A helical surface on which small hydrocarbon side chains lie among polar and charged ones poses a double problem for a binder. Covering nonpolar surface is favorable, but every polar group that loses its water in the process needs a new partner. Small ribosomal subunit protein bS20 presents such a surface, and the binder here is a nanobody (VHH). All structures and effects described below come from a structural model, so they are plausible predictions that have not been checked by measurement.

The target sequence is: MAHHKSAIKRIKQNEKRNARNRHQKSTLKTYIKRVREAVESKDKEAAVAALQVAIPVIDKTATKGVIHKANASRSVSRLTKLVNTLG

The starting nanobody is: QLQLVESGGGLVQAGGSMRLSCAASGTITYVYLGWHRQAPGKQRELVARISDDGTDYDDSVKGRFTISRDNTKNTVYLQMNSLKVEDTAVYYCAAEFYIKFGGVVFYLYYWGQGTQVTVSS

Co-folded model of the target and the binder:
């Protein structure tokens, strides 16, 4: 069955972009989880360190357009408040 | 990581003076270093803080308390004069630093263990 070359190219480009987006979102979830785990264990120093590492990942995810900048800012706000609960 | 070590608390008579010290050590850059206090049954409140841009004091301590900094020792001092019974509290050294993200500033706090200041009449 014959396909138009530009339609096939768009399908392949969409699949590649979607795979990259899923990977970046998974990476983001991992770093956010590490902040929350450090807070759960009541370790302020570990929580601050995890947050400092997570912030560039959140920024990169937003810069790549995988998440909206407003969602990225909201994530930083929530995580910062969470870390501040430890004292 | 940032560590804060307070010293200098204790018991003092009303009208007396006391000096608190807070030494900061570690690799984290902070914007403010200073003191907050918490009296029994009250919320923790700012007393005084210092940065490169200046000092801030709570109105209740202006003219009686002076914050100063020794950058060579990474230490701040709180000189407390004309002490009143209402100054009785646990005094916590605090470091404030911030995260800039998307044009917004988010503040993180590090707290010391606290030192008791008791002013008797």
């Amino acid at each position: 069955m014959a396909h138009h070359k530009s339609a096939i190219k768009r399908i392949k480009q969409n699949e590649k972009r979607n795979a990259r987006n899923r990977h970046q979102k998974s990476t983001l979830k991992t770093y956010i989880k590490r902040v929350r785990e450090a807070v759960e264990s009541k370790d302020k120093e570990a929580a601050v360190a995890a947050l400092q590492v997570a912030i560039p990942v959140i920024d990169k995810t937003a810069t790549k357009g995988v998440i909206h900048k407003a969602n990225a800012s909201r994530s930083v706000s929530r995580l910062t408040k969470l870390v501040n609960t430890l004292g | 990581q940032l560590q804060l070590v307070e010293s200098g608390g204790g018991l003092v008579q009303a009208g007396g003076s006391m000096r608190l010290s807070c030494a900061a050590s570690g690799t984290i850059t902070y914007v403010y270093l200073g003191w907050h206090r918490q009296a029994p049954g009250k919320q923790r409140e700012l007393v005084a803080r210092i940065s490169d841009d200046g000092t801030d004091y709570d109105d209740s301590v202006k003219g009686r308390f002076t914050i100063s900094r020794d950058n060579t020792k990474n230490t701040v001092y709180l000189q407390m004069n004309s002490l009143k019974v209402e100054d009785t509290a646990v005094y916590y050294c605090a470091a404030e630093f911030y995260i800039k993200f998307g044009g917004v500033v988010f503040y993180l706090y590090y707290w010391g263990q606290g030192t008791q200041v008791t002013v008797s009449s």

Residues are numbered sequentially along each chain, without an antibody numbering scheme. Every substitution is in the nanobody, and each mutant is built from and compared with the working design, the best one so far. Initially this is the starting nanobody, which the model cannot place reliably on the target.

The first mutant carries I99Q in CDR3, the third binding loop, and is a poorer predicted binder. Glutamine puts a polar amide where isoleucine offers only hydrocarbon. Neither version has a dependable binding geometry, so the loss cannot be traced to a particular contact.

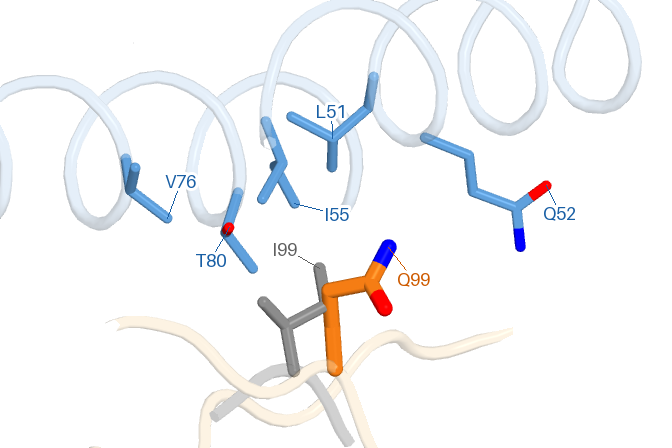
I99Q is shown with target L51, Q52, I55, V76 and T80, with the old side chain in gray, the new one in orange and target residues in blue. Each close-up shows one of several predicted models, with close polar atoms joined by dashes; only those that persist from model to model count as bonds in the text.

With F106R/L108F, further along CDR3, predicted binding is reduced. One aromatic ring gives way to a positive charge, while another replaces a leucine. The placement of the nanobody remains uncertain, and the effects of the two substitutions cannot be separated.

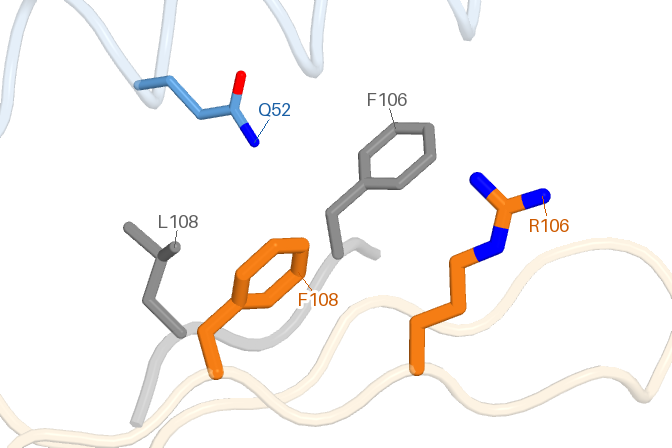
F106R/L108F is shown with target Q52, the old binder overlaid on the new pose.

F106Y/Y107E is predicted to impair binding. This CDR3 pair adds a hydroxyl to the ring at 106 and exchanges the neighboring tyrosine for a negatively charged glutamate. A carboxylate is costly to remove from water, but there is no trustworthy structure to show whether that matters here.

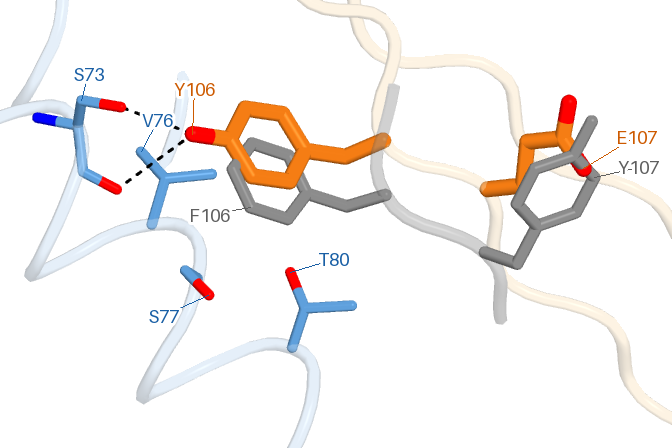
F106Y/Y107E is shown with target S73, V76, S77 and T80.

The CDR3 pair Y107F/Y109L gives a predicted loss. Both substitutions remove a hydroxyl and make the loop more hydrophobic, yet the nanobody still finds no well-defined position. Contacts offer no explanation, and the starting sequence remains the working design.

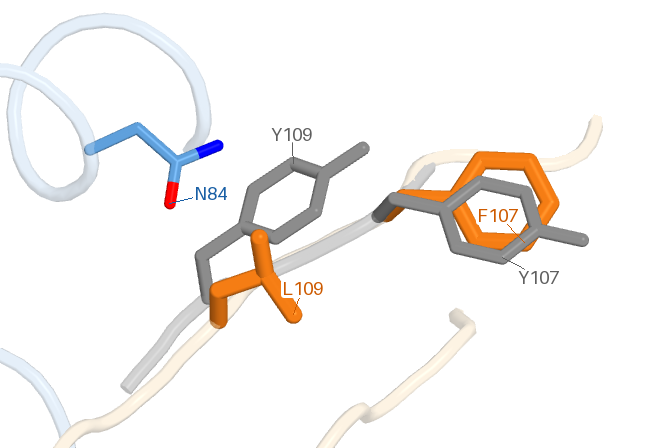
Y107F/Y109L is shown with target N84.

G102R/F106Y, also in CDR3, is predicted to stabilize the complex, and a defined interface now appears. Where glycine has no side chain, R102 forms a salt bridge with target D59 and hydrogen bonds to the D59 backbone and to target T63, despite the like charge of target K69 nearby. Binder Y106 lies against target V76, S77 and T80.

Arginine suits this polar patch because its charged tip can donate hydrogen bonds in several directions. Since F106Y also occurs in an earlier losing pair, it is tempting to credit arginine alone, but this mutant does not separate the two. Both enter the working design.

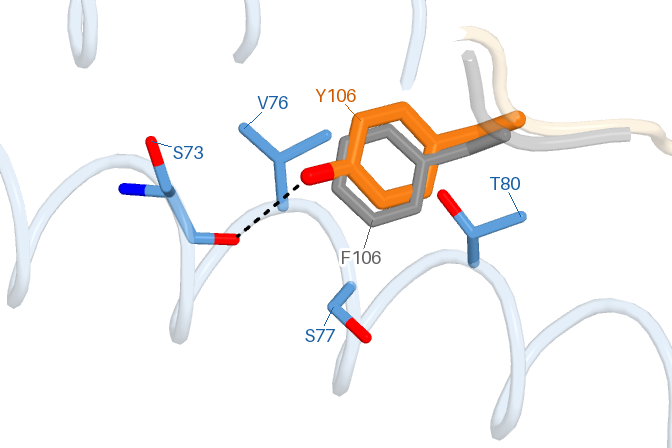
F106Y is shown with target S73, V76, S77 and T80.

Changing the new arginine alone, R102N, reduces predicted binding. Asparagine can form hydrogen bonds, but it is neutral and much shorter, so it cannot keep the salt bridge to target D59 and may not reach target T63. The binding geometry becomes uncertain again, suggesting that charge, reach or both matter at 102.

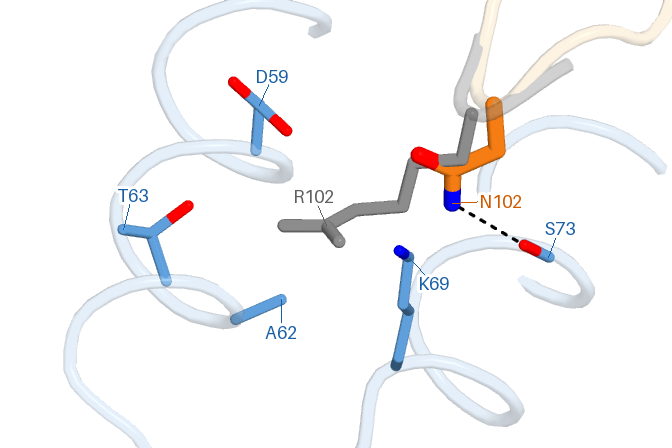
R102N is shown with target D59, A62, T63, K69 and S73.

Y106V produces a large predicted loss. In the working design, the tyrosine spans target V76, S77 and T80, about one turn of helix. With valine, the model no longer settles on an interface. A small, branched side chain probably cannot cover the surface that the broad ring does.

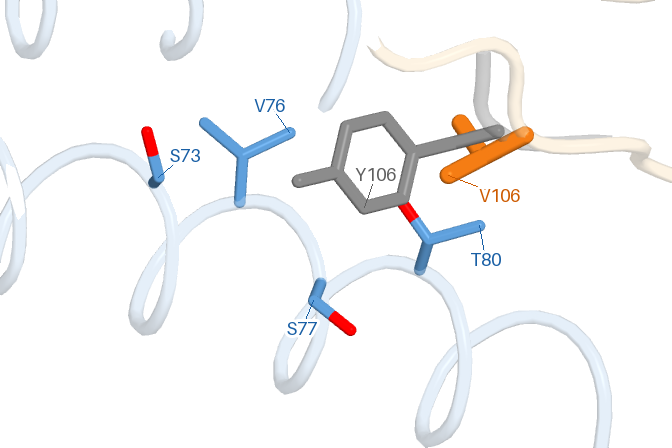
Y106V is shown with target S73, V76, S77 and T80.

F101T, in CDR3, is predicted to destabilize the complex severely. The phenylalanine nestles among target I55, I58 and D59 on one helical stretch and A72, S73 and V76 on another. Threonine is smaller and partly polar, and the mutant has no reliable placement. The likely cost is the loss of a nonpolar surface wide enough to touch both stretches.

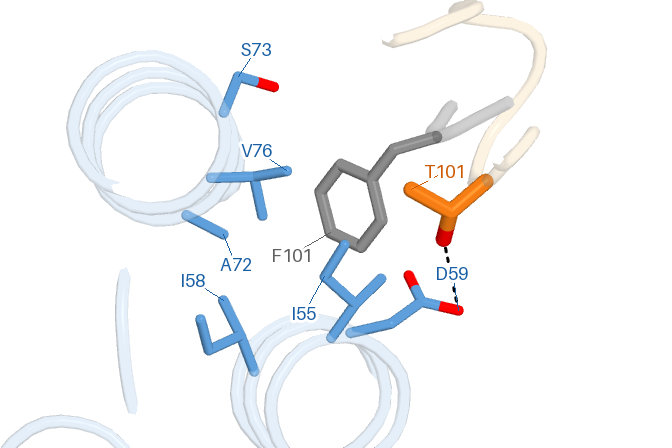
F101T is shown with target I55, I58, D59, A72, S73 and V76.

At the same position, F101N makes a poorer predicted binder, with no clear docking arrangement. The asparagine amide is flat, like a ring, but it is small and strongly hydrated. It is presumably a poor partner for target I55, I58 and V76, whose hydrocarbon side chains meet the phenylalanine and offer no hydrogen bonds.

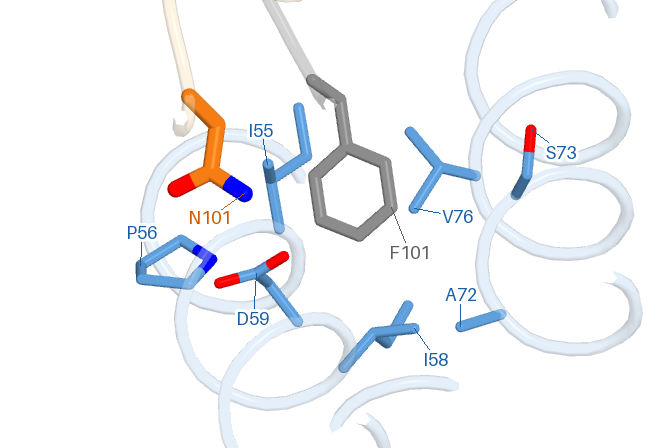
F101N is shown with target I55, I58, D59, A72, S73 and V76.

For F101Y/L108N, predicted binding is greatly reduced. The first substitution adds a hydroxyl to the well-surrounded ring at 101. The second puts an amide in place of a CDR3 leucine that touches target L51, T80 and V83. Each brings polarity to a largely nonpolar contact, so either could explain why the modelled interface loses definition.

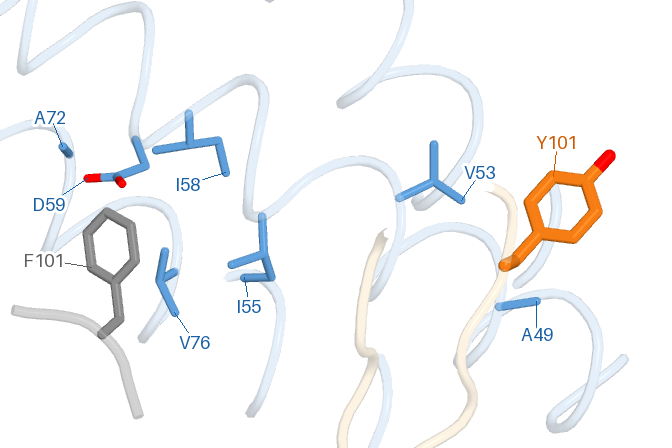
F101Y is shown with target I55, I58, D59, A72 and V76, the mutant overlaid on the earlier design's pose.

F97K/I99F, near the start of CDR3, is predicted to improve binding. F97 has no persistent contact with the target, and K97 only grazes target Q52. At 99, isoleucine rests on target L51 and I55, whereas phenylalanine keeps I55 and reaches V76 and T80 instead of L51. Binder L108 meanwhile loses its contact with target T80.

The larger ring thus links the same two helical stretches as binder F101. That is a plausible source of the gain, although a contribution from K97 cannot be excluded. Both substitutions are carried forward.

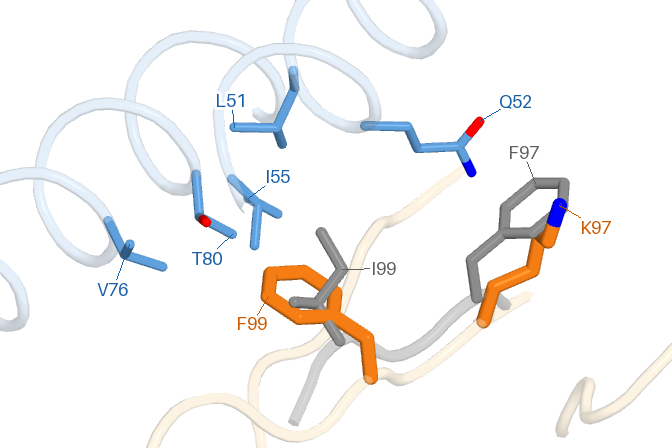
F97K/I99F is shown with target L51, Q52, I55, V76 and T80.

The F101K/Y106I mutant is a far poorer predicted binder. In the working design, F101 contacts target I55, D59, A72, S73 and V76, while Y106 covers target V76 and S77. Both rings are removed together, and no dependable complex results. Lysine could in principle pair with target D59, but its charge is probably unwelcome among the nonpolar neighbors.

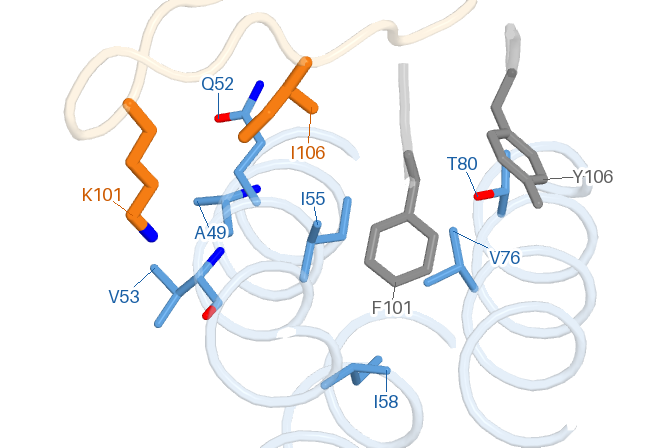
F101K/Y106I is shown with target Q52, I55, I58, V76 and T80, the mutant overlaid on the earlier design's pose.

F101W is predicted to impair binding strongly. Tryptophan preserves aromatic character, yet the model can no longer seat the nanobody with confidence. Its fused rings may be too bulky for the space that phenylalanine occupies between target I55, A72 and V76. Being aromatic is evidently not enough here.

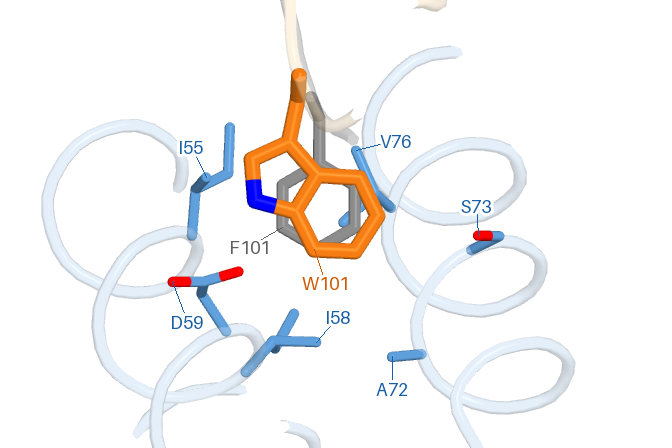
F101W is shown with target I55, I58, D59, A72, S73 and V76.

With F101A, there is a large predicted loss, and the binding mode is unresolved. Alanine deletes the ring without adding polarity or bulk, which makes this the simplest test of the ring's value. The result suggests that its packing against target I55, V76 and their neighbors is a main support of the interface.

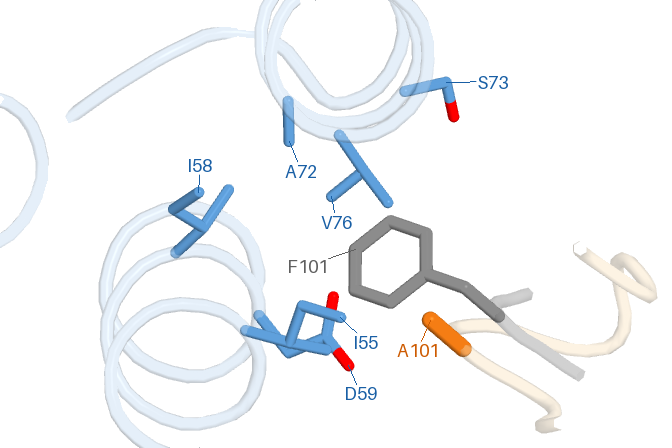
F101A is shown with target I55, I58, D59, A72, S73 and V76.

F101L sharply reduces predicted binding. Leucine is often a mild replacement for phenylalanine, but here it leaves the nanobody without a settled position. Its shorter, branched shape probably cannot reproduce the fit of a flat ring between the target's helices. Taken together, the mutants at 101 point to a need for shape as well as hydrophobicity, and F101 stays.

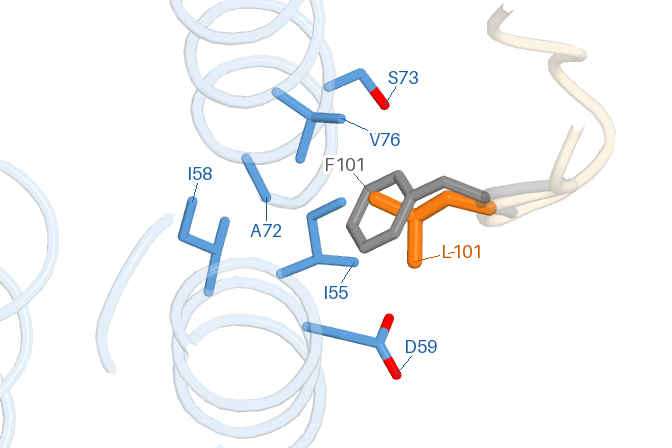
F101L is shown with target I55, I58, D59, A72, S73 and V76.

Y107T, in CDR3, yields a predicted gain and joins the working design. Both tyrosine and threonine make a backbone hydrogen bond to target N84, so the contacts do not explain the difference. Threonine may favor a suitable extended backbone, but that is conjecture. This position, at least, does not need its ring.

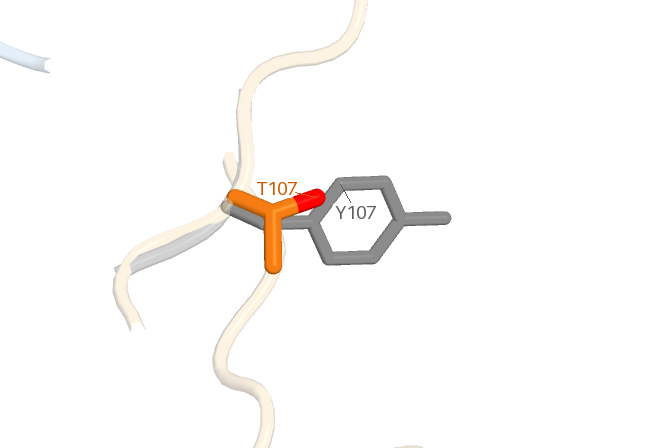
Y107T is shown in close-up, with no target residue near enough to be drawn.

F99R/Y106F is predicted to destabilize the complex greatly. Arginine brings a charge to the spot where F99 meets target I55, V76 and T80. Phenylalanine at 106 lacks the hydroxyl of Y106, which in the current working design hydrogen bonds to the backbone of target S73 while its ring lies on V76 and S77. The mutant cannot be placed reliably, and either substitution could be responsible.

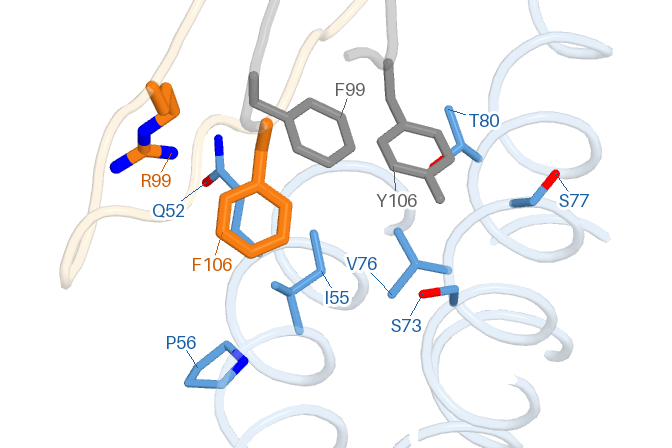
F99R/Y106F is shown with target I55, S73, V76, S77 and T80, the mutant overlaid on the earlier design's pose.

F99T/Y109F makes a poorer predicted binder, although the interface stays defined. T99 has no lasting contact with the target, so the packing of F99 against target I55, V76 and T80 is lost. F109 behaves like the tyrosine, keeping backbone hydrogen bonds to target K44 and N84 and resting against N84. Binder W111 gains a hydrogen bond to the backbone of target N84. The missing ring at 99 is the likelier cause of the loss, though the pair does not isolate it.

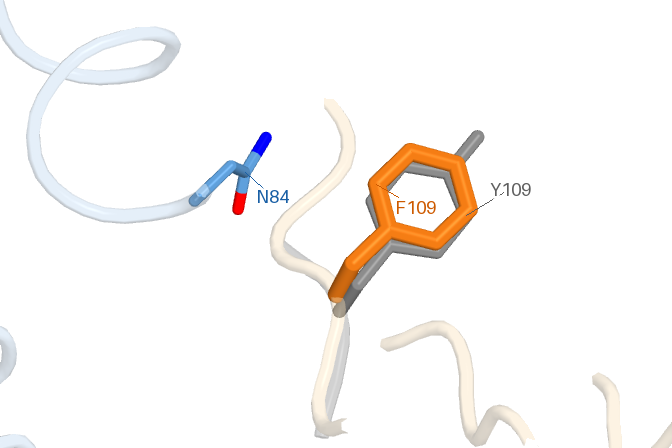
Y109F is shown with target N84.

V31N, in CDR1, improves predicted binding and is kept. Neither valine nor asparagine has a steady contact with the target, but two framework contacts appear elsewhere: binder Q1 hydrogen bonds to target E45, and binder W111 to the backbone of target N84. The effect may be indirect, through a shift in loop shape or orientation, and the contacts do not show how position 31 would cause it.

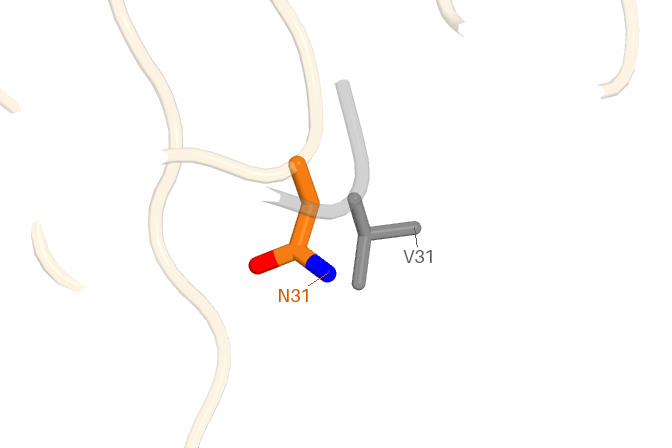
V31N is shown in close-up, with no target residue near enough to be drawn.

The best design overall carries V31N/F97K/I99F/G102R/F106Y/Y107T. It is a far better predicted binder than the starting nanobody, and its interface is modelled with confidence.

Its sequence is: QLQLVESGGGLVQAGGSMRLSCAASGTITYNYLGWHRQAPGKQRELVARISDDGTDYDDSVKGRFTISRDNTKNTVYLQMNSLKVEDTAVYYCAAEKYFKFRGVVYTLYYWGQGTQVTVSS

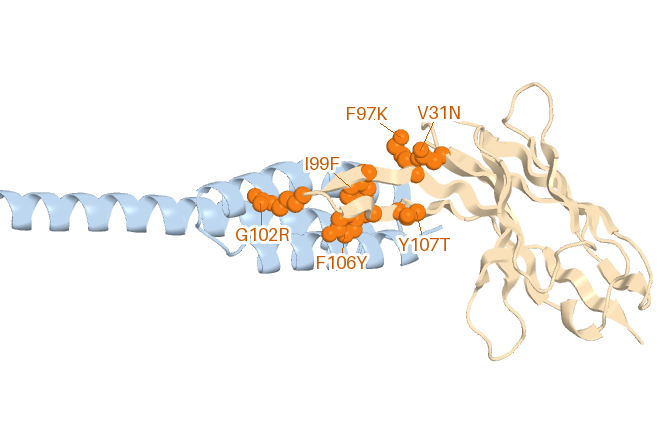
The whole final complex is shown with the target in pale blue, the nanobody in pale orange and the side chains that differ from the start as orange spheres.

Against this target, the predictions favor a CDR3 that gathers aromatic rings around target V76. Binder F101 fits among target I55, D59, A72, S73 and V76, and smaller, larger, aliphatic and polar replacements all fare worse. Binder F99 extends the nonpolar cover across target I55, V76 and T80, while binder Y106 lies over target V76 and S77. Beside this cluster, the predictions favor a long, positively charged hydrogen bond donor, R102, to engage target D59 and T63.

The rest of the modelled interface combines backbone hydrogen bonds with further packing. Binder T107, Y109 and W111 all bond to target N84, and Y109 also to target K44. Binder L108 covers target V83, Y110 rests on target K44 and V48, and Q1 meets target E45. Small polar side chains are preferred to the original ones at binder positions 31 and 107, for reasons the contacts leave open.

The changes to avoid, according to these predictions, are altering the size or shape of the ring at 101, shrinking the one at 106, and trading the arginine at 102 for a short neutral residue. Polar or charged side chains at 99 also look unfavorable, as does a polar one at 108, though the evidence there comes only from a paired substitution.